# Design review: an antibody Fv against a GntR repressor

The target is the probable D-xylose utilization operon transcriptional repressor (gntR) of Paenarthrobacter nicotinovorans.

Target sequence: MDATSKRLTRTTVASQVRDFIVMEIAQGRLPLGAPVREMEIAAQLGTSQTPVREAFRELAALGLLESRIHVGTRVRQLAEKDLVEAVPIRSALEGIAGRLAANNYHKHAEEVRGSFEAMKEVAEGGDRRVFAAASTTFHRSVVRAAENASLLRAWNALGIEVMTILAMASSDIPLDDAAESHRPIVDALEAGDPELAEHALTHHVAAYLPATAHSNGGVDAAVQAS

The site is mostly helical and mixes acidic and basic side chains with small nonpolar ones. The binder is an antibody Fv with a heavy chain (HC) and a light chain (LC), each numbered sequentially. Binder residues always carry HC or LC, and unprefixed residues belong to the target.

Starting design: VH: EVQLVESGGGLVQPGGSLKLSCAASGFTFSGYAMNWVRQAPGKGLEWVARIRSSAKSYATYYADSVKDRFTISRDDSKNTAYLQMNNLKTEDTAVYYCARNPYKYISHFDYWGQGTLVTVSS VL: QTVVTQEPSLTVSPGGTVTLTCGSSTGAVTEGYYPNWVQQKPGQAPRGLIGDTYTKHSGTPARFSGSLLGGKAALTLSGVQPEDEAEYYCLLYYGGAWVFGGGTKLTVL

Here is the predicted structure of the unmutated complex.
Amino acid sequence: MDATSKRLTRTTVASQVRDFIVMEIAQGRLPLGAPVREMEIAAQLGTSQTPVREAFRELAALGLLESRIHVGTRVRQLAEKDLVEAVPIRSALEGIAGRLAANNYHKHAEEVRGSFEAMKEVAEGGDRRVFAAASTTFHRSVVRAAENASLLRAWNALGIEVMTILAMASSDIPLDDAAESHRPIVDALEAGDPELAEHALTHHVAAYLPATAHSNGGVDAAVQAS
Amino acid sequence: EVQLVESGGGLVQPGGSLKLSCAASGFTFSGYAMNWVRQAPGKGLEWVARIRSSAKSYATYYADSVKDRFTISRDDSKNTAYLQMNNLKTEDTAVYYCARNPYKYISHFDYWGQGTLVTVSS
Amino acid sequence: QTVVTQEPSLTVSPGGTVTLTCGSSTGAVTEGYYPNWVQQKPGQAPRGLIGDTYTKHSGTPARFSGSLLGGKAALTLSGVQPEDEAEYYCLLYYGGAWVFGGGTKLTVL
């Protein structure tokens, strides 16, 4: 194996550690504000501390972890303010993603359709955090269908799984209905209609705003019409 | 299976009052906005009132034609929405339907009840 | 006063295609009005067909489709069947309140 192969494998391990930590935060097994220790994560995943440190640096840059010298690393205490700030950005990025994905849908149809069906199945189990992960997988499949690496990088920087958990906390919508609310996105992509797909995603993501942040008009109705 | 069943209709004189009920089953009632829609004999549909879920502090909205006379309410423990109708007028004579908005509060008026008749005449 | 406008009546032959429209007195209809379409057959309760402009309710036949067309919401029936003879109501959202159109009586001849 060459050095490029070995380096890519090490980067893959750090990415796996990052995704594990994000999932632990999203699932509540690693509470907001809780300490996170490199040695414990490394032991838990059966890996060295090097990829764990890399994951910690990446998560700190994303604003999910915070570190203080001599105090340690902890999950950042995320709040409704973070949701209010992030959702409009996510809405714009996913709107663009929908418009681009509509032109590429035939190549990604199985992934997008499959992740939608998985989200519906997970909703039957009633676990909101598991649902948030499935919802994020669906949205990522749409962003991947846009075939724009810069867009995917920008989208990933928003801490989507955690933001989805915060959005679900501000809504009492049943999970079966939350899953079904994604159908207009799939329908728009299947129609191959860029403007319809952009609207469907923008509208859907804007519905994650907490009630206190909504202004009068159509967006407010969208969030609470159920 | 989603079901909505209206009751409480009947004959009342002008100036009288009635309270309608909409009993819901087959879905998580507390997560949905609920609506009343009426249809006068031989006429079209008219939206009357809406009440949002507890997540939105049970916010209420009314058509101008019924504002200050009608009050929509809900009891999530009984899966029931209500329409209190006061100071009834002959133009309030209609079949009253309840209908829900699915999980996004403006997605559909997907399920409707069978209706209950309110007749306001002297 | 906000008015939602529909054609009073339309006629179509079995197997034909017809498009019903829904306009707003406030301007061009967009997805922000959250157009809904409701079917009512004589003597029956209303039935939801389409919400959020395009989205079919469970049980809505494939021949029904929703769209935006020329600044109006539109309901298109392709391959019309005799059982589609009904009254069709459009319903638009105005910041917390809903307003029905006058309904379109569809006759299948």

All structures and outcomes here come from computational prediction, and none has been measured in an assay.

## 1. HC p.Tyr105Ser and LC p.Tyr34Asn

Combining HC p.Tyr105Ser in CDR-H3 with LC p.Tyr34Asn in CDR-L1 is expected to make no difference. Two aromatic rings give way to small polar groups, but neither the start nor this variant docks convincingly, so there are no contacts to compare.

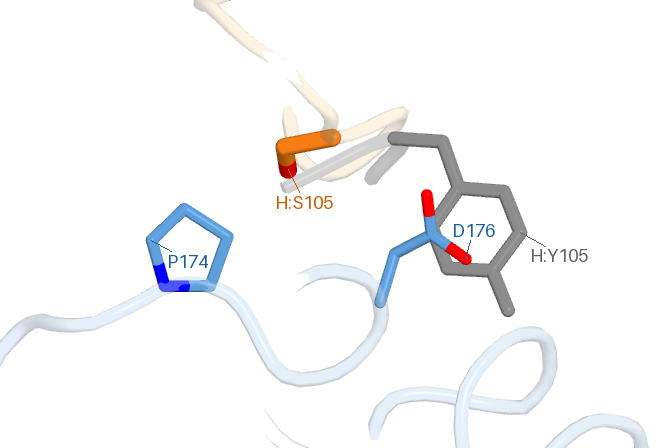
HC p.Tyr105Ser near Pro174 and Asp176, with the old binder laid onto the new pose, the old side chain gray, the new one orange and target residues blue. In every panel, a dashed line is a polar contact in that particular model; the description keeps to bonds found in a majority of the models.

## 2. HC p.Ala55Lys and HC p.Lys56Asn

With HC p.Ala55Lys and HC p.Lys56Asn, predicted binding stays just as poor. Moving a positive charge one place along CDR-H2 leaves the Fv without a reliable placement.

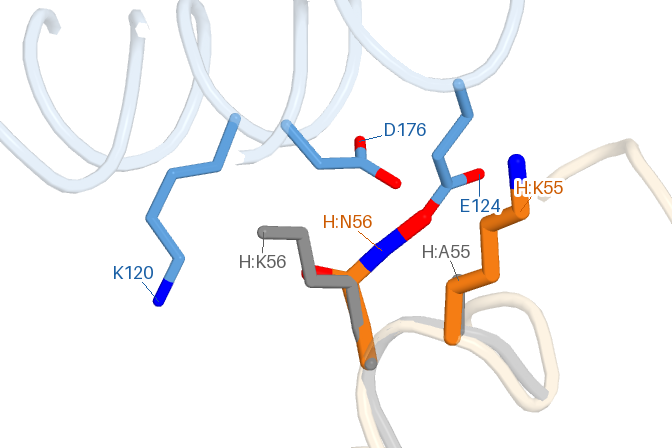
HC p.Ala55Lys and HC p.Lys56Asn near Lys120, Glu124 and Asp176, with the old binder overlaid on the new pose.

## 3. HC p.Ile106Leu, LC p.Glu31Asp and LC p.Thr55Asn

HC p.Ile106Leu, LC p.Glu31Asp and LC p.Thr55Asn are together expected to neither help nor hurt. These conservative changes to CDR-H3, CDR-L1 and CDR-L2 yield no credible complex.

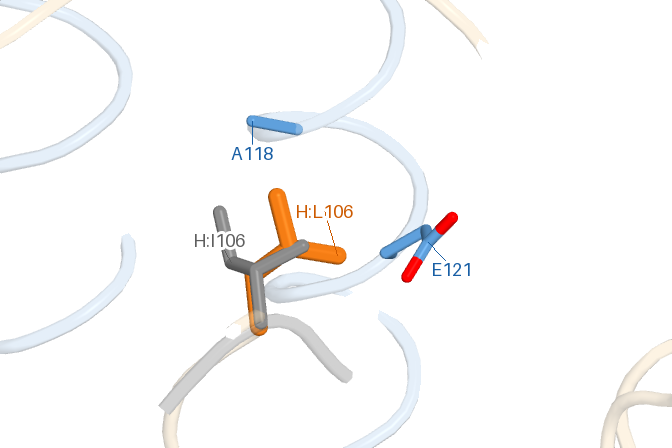
HC p.Ile106Leu near Ala118 and Glu121, with the old binder overlaid on the new pose.

## 4. HC p.Tyr105Asp, LC p.Glu31Asp and LC p.Gly32Ser

The variant carrying HC p.Tyr105Asp, LC p.Glu31Asp and LC p.Gly32Ser is predicted to bind as poorly as the start. An extra acid in CDR-H3 and a new hydroxyl in CDR-L1 leave the docking uncertain, so the starting design stays.

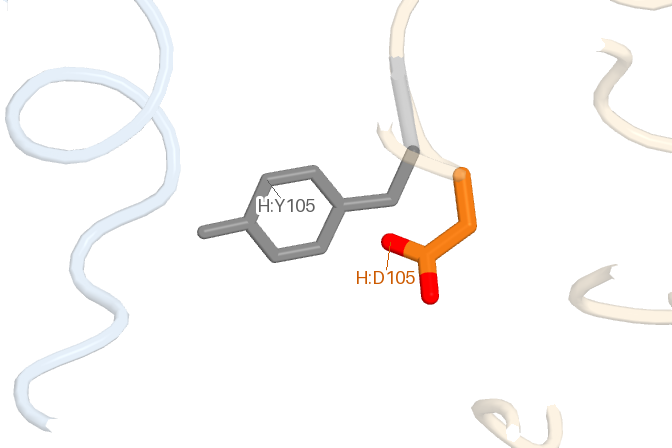
HC p.Tyr105Asp, with the old binder overlaid on the new pose and no target residue close enough to draw.

## 5. HC p.Ser107Leu, LC p.Glu31Asp and LC p.Thr55Asn

With HC p.Ser107Leu, LC p.Glu31Asp and LC p.Thr55Asn, the Fv is predicted to bind far more tightly. A defined interface appears, in which HC Leu107 of CDR-H3 rests against the nonpolar Ala118 and Val122. LC Asp31 forms salt bridges with Arg140 and Arg144 and a hydrogen bond with Thr137, although it lies near the like-charged Glu111. LC Asn55 hydrogen-bonds to Arg29.

Variant 3 has both LC substitutions without benefit, which suggests that covering the nonpolar patch with leucine matters, though it is not tested alone. All three carry forward as the best design so far.

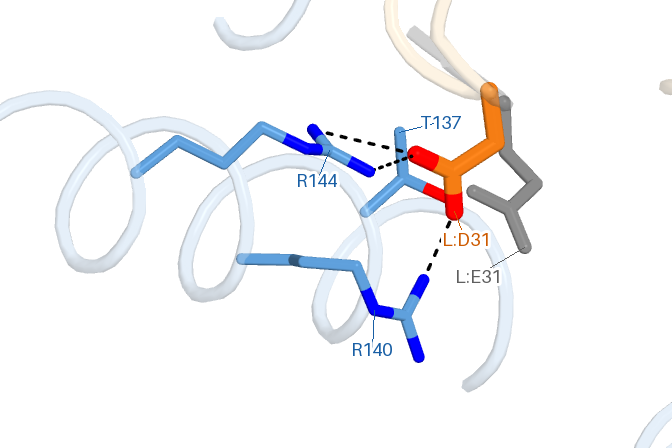
LC p.Glu31Asp near Thr137, Arg140 and Arg144, with the old binder overlaid on the new pose.

## 6. HC p.Lys56Asn

On its own, HC p.Lys56Asn is expected to hurt severely. The CDR-H2 lysine lies against Glu124 and forms a salt bridge with Asp176, whereas the asparagine variant has no dependable pose. This version of the interface probably relies on that charge pair, and the substitution is not kept.

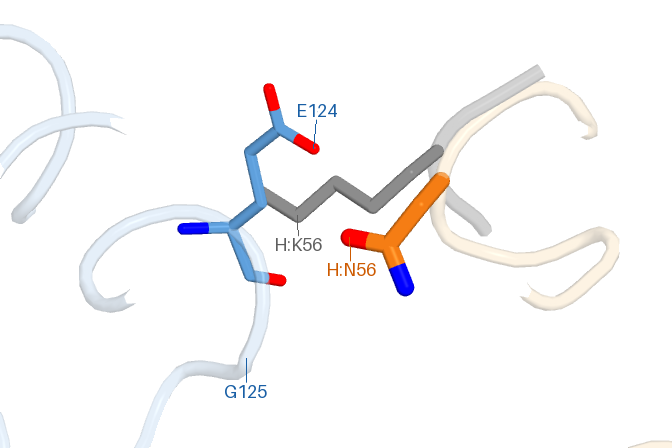
HC p.Lys56Asn near Glu124 and Gly125, with the old binder overlaid on the new pose.

## 7. HC p.Lys56Asn, LC p.Gly32Ser and LC p.Asp52His

Joining HC p.Lys56Asn to LC p.Gly32Ser and LC p.Asp52His gives a variant predicted to bind more tightly. HC Asn56 still touches Glu124 but lacks the bridge to Asp176. LC Ser32 hydrogen-bonds to Glu111, which glycine only grazes. In CDR-L2, LC His52 meets Ala133 and hydrogen-bonds to Thr137, where aspartate makes no lasting contact.

Elsewhere, HC Arg52 gains a salt bridge with Glu117, LC Tyr33 bonds to Glu110, and LC Asp31 escapes its closeness to Glu111. The bond from HC Ser53 to Glu124 and the contact of LC Tyr34 with Thr137 disappear. The two LC substitutions appear to more than offset the missing lysine, although their shares cannot be separated. All three are kept.

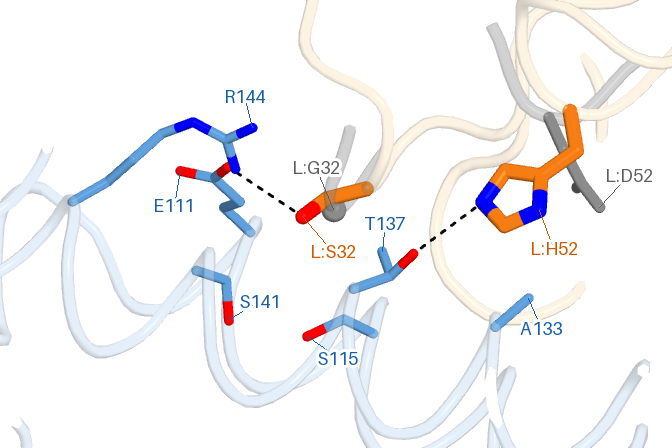
LC p.Gly32Ser and LC p.Asp52His among Glu111, Ser115, Ala133, Thr137, Ser141 and Arg144.

## 8. HC p.Ser54Thr, HC p.Ala55Lys and HC p.Asn101Ile

HC p.Ser54Thr, HC p.Ala55Lys and HC p.Asn101Ile leave predicted binding about the same. Unlike alanine, HC Lys55 reaches Glu124 and bonds to its backbone, while HC positions 54 (CDR-H2) and 101 (CDR-H3) have no persistent contact before or after. HC Ser53 and HC Tyr103 also gain bonds to Glu124, but the Glu117 salt bridge and contacts with Val130 and Ala133 are lost. Gains and losses plausibly cancel, and variant 7 remains the best design so far.

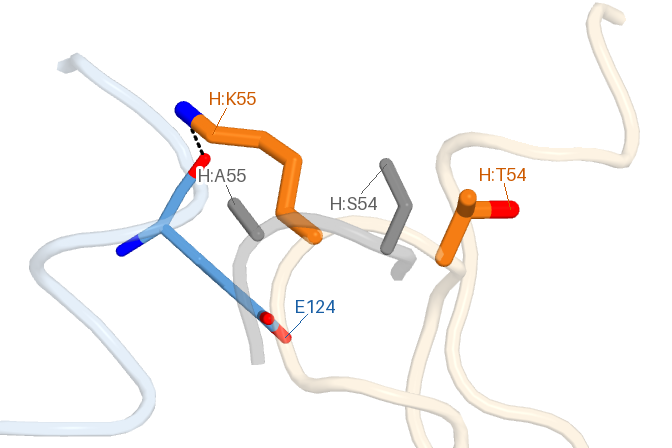
HC p.Ala55Lys and HC p.Ser54Thr with Glu124.

## 9. LC p.Tyr34Val

The LC p.Tyr34Val variant is predicted to bind far more weakly. Tyrosine sits against Ala118, and with valine the Fv no longer docks reliably. A short, branched side chain probably cannot fill the space occupied by the ring, so tyrosine stays.

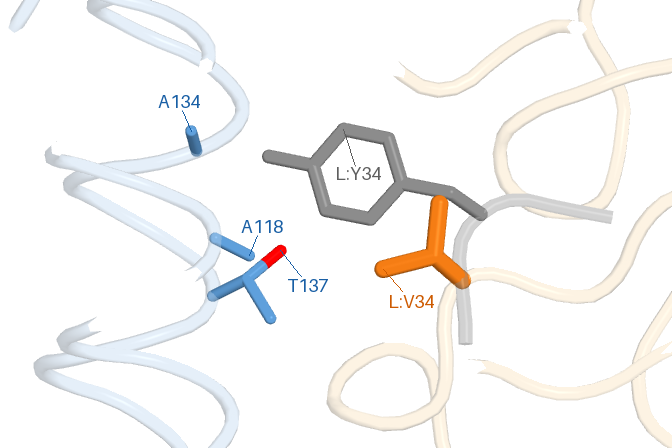
LC p.Tyr34Val near Ala118, Ala134 and Thr137.

## 10. HC p.Ala55Lys, HC p.Ile106Phe and LC p.Asp31Glu

Together, HC p.Ala55Lys, HC p.Ile106Phe and LC p.Asp31Glu are expected to help slightly. HC Lys55 forms a salt bridge with Asp176, where alanine has no steady partner. HC Phe106 trades isoleucine's contacts with Glu121 and Val122 for Gln27, Val130 and Ala133, a largely nonpolar surface that may suit a ring. LC Glu31, the starting residue, keeps both arginine bridges and still touches Thr137, but loses the hydrogen bond to it. HC Ser53 regains its bond to Glu124. The small gain cannot be assigned to one substitution, and all three carry forward.

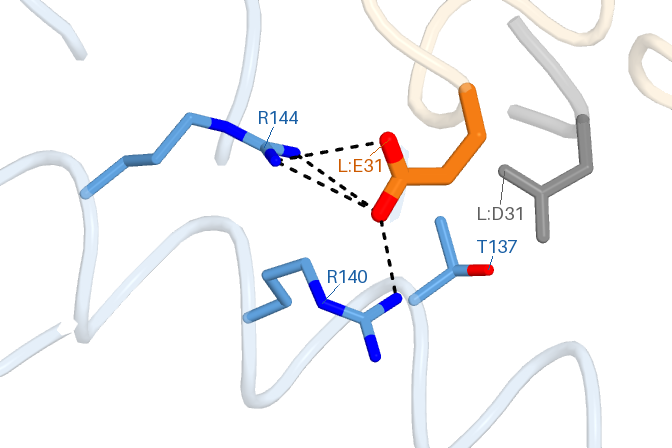
LC p.Asp31Glu beside Thr137, Arg140 and Arg144.

## 11. HC p.Gly31Asn

HC p.Gly31Asn in CDR-H1 is expected to be neutral. Glycine just brushes Glu124, and asparagine holds no stable contact. New contacts between the LC framework and the target's Met1 and Ala3 bring no evident benefit. Variant 10 remains the best design so far.

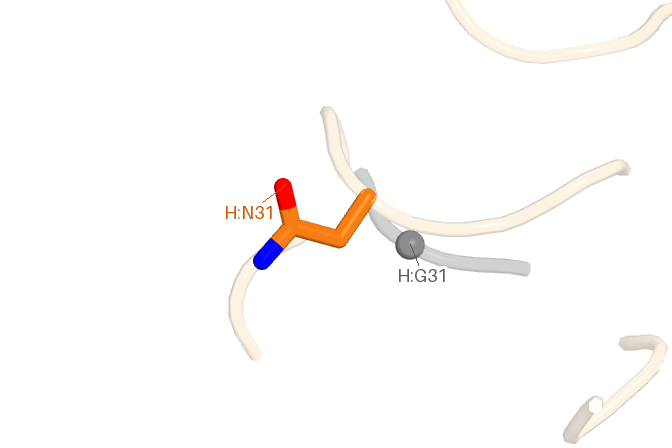
HC p.Gly31Asn, with no target residue close enough to draw.

## 12. HC p.Leu107Phe and LC p.Glu31Asp

Predicted binding hardly moves with HC p.Leu107Phe and LC p.Glu31Asp. Phenylalanine covers Ala118 and Val122 as leucine does and adds Glu121. Aspartate retains both salt bridges and recovers the Thr137 bond. A few packing contacts shift elsewhere, and LC Thr26 loses its hold on Glu110. Both positions seem to tolerate a size change that preserves their chemistry, but the pair is not adopted.

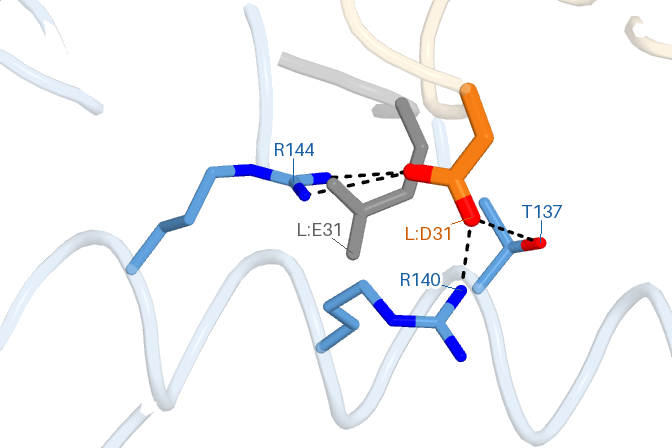
LC p.Glu31Asp beside Thr137, Arg140 and Arg144.

## 13. HC p.Asn101Ile

Taken alone, HC p.Asn101Ile is expected to change little. Neither side chain engages the target consistently. The pose shifts, giving HC Arg52 a salt bridge with Glu121, while LC Tyr93 loses its bond to that residue and HC Asn56 leaves Glu124. The best design so far is unchanged.

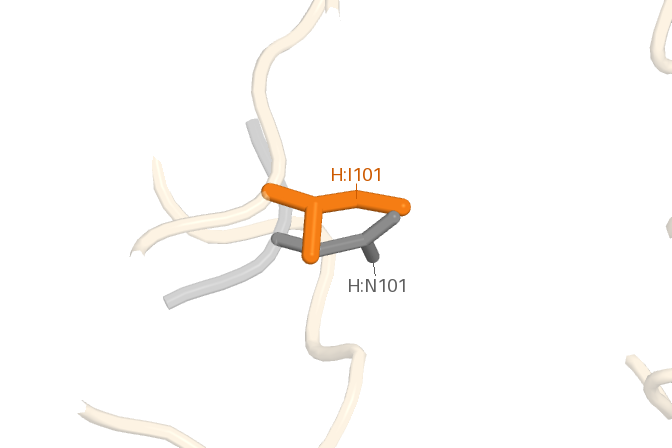
HC p.Asn101Ile, with no target residue near enough to show.

## 14. HC p.Leu107Val and LC p.Tyr34Ile

Pairing HC p.Leu107Val with LC p.Tyr34Ile is expected to hurt greatly. Both outgoing residues contact Ala118, and the leucine also covers Val122. With smaller, beta-branched replacements, no trustworthy pose remains, suggesting that nonpolar character needs reach as well. Given variant 9, losing the tyrosine could account for the whole effect. Neither substitution is kept.

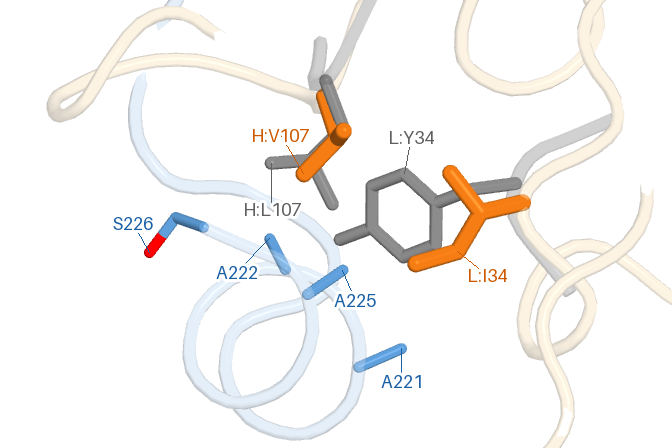
HC p.Leu107Val and LC p.Tyr34Ile near Ala221, Ala222, Ala225 and Ser226, with the old binder overlaid on the new pose.

## 15. HC p.Gly31Asn, HC p.Asn101Ile and HC p.Tyr105Asp

With HC p.Gly31Asn, HC p.Asn101Ile and HC p.Tyr105Asp, the Fv is predicted to bind more tightly than variant 10. HC Tyr105 only skims Val130, and none of the new residues makes a steady contact. The sole added contact, between framework LC Ser67 and Gln16, does not readily explain the result. The first two substitutions are neutral singly, which points to HC Asp105 or to the combination. All three are kept.

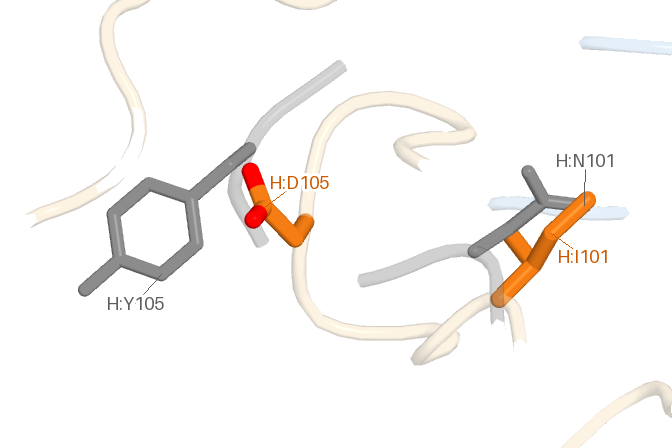
HC p.Tyr105Asp and HC p.Asn101Ile, with no target residue close enough to draw.

## The final design

Variant 15 is the best overall, with a confidently modelled interface and far tighter predicted binding than the start.

Final design: VH: EVQLVESGGGLVQPGGSLKLSCAASGFTFSNYAMNWVRQAPGKGLEWVARIRSSKNSYATYYADSVKDRFTISRDDSKNTAYLQMNNLKTEDTAVYYCARIPYKDFLHFDYWGQGTLVTVSS VL: QTVVTQEPSLTVSPGGTVTLTCGSSTGAVTESYYPNWVQQKPGQAPRGLIGHTYNKHSGTPARFSGSLLGGKAALTLSGVQPEDEAEYYCLLYYGGAWVFGGGTKLTVL

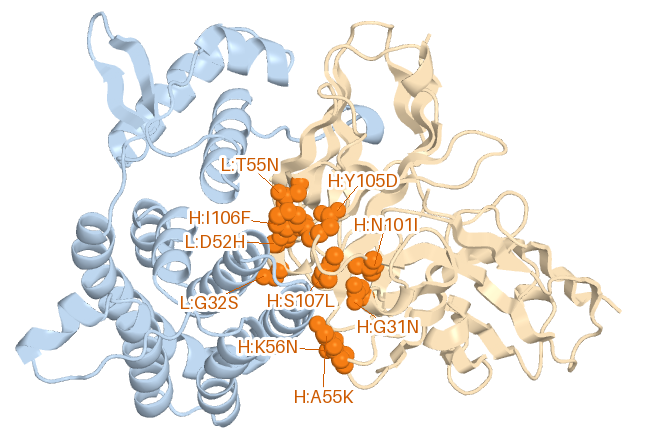
The whole final complex, with the target pale blue, the binder pale orange and side chains that differ from the start as orange spheres.

## What this target wants from a binder

The predictions favor bulky side chains over the small nonpolar residues at the site's center. Leucine or phenylalanine at HC 107 covers Ala118 and Val122, LC Tyr34 covers Ala118 and Ala134, and HC Phe106 extends the packing to Val130 and Ala133.

Around that core, they favor complementary charges and hydrogen bonds. Either acid at LC 31 pairs with Arg140 and Arg144, while HC Arg50 and HC Arg52 pair with Glu121 and Glu124, respectively. Hydroxyl-bearing LC Thr26, LC Thr30, LC Ser32 and LC Tyr33 engage the Glu110 and Glu111 patch. LC His52 bonds to Thr137, LC Tyr93 to Glu121, and HC Ser53 and HC Asn56 to Glu124.

The predictions disfavor a small branched residue at LC 34, whether alone or alongside a shortened HC 107. They also disfavor removing the lysine that pairs with Asp176 unless the interface has added support elsewhere.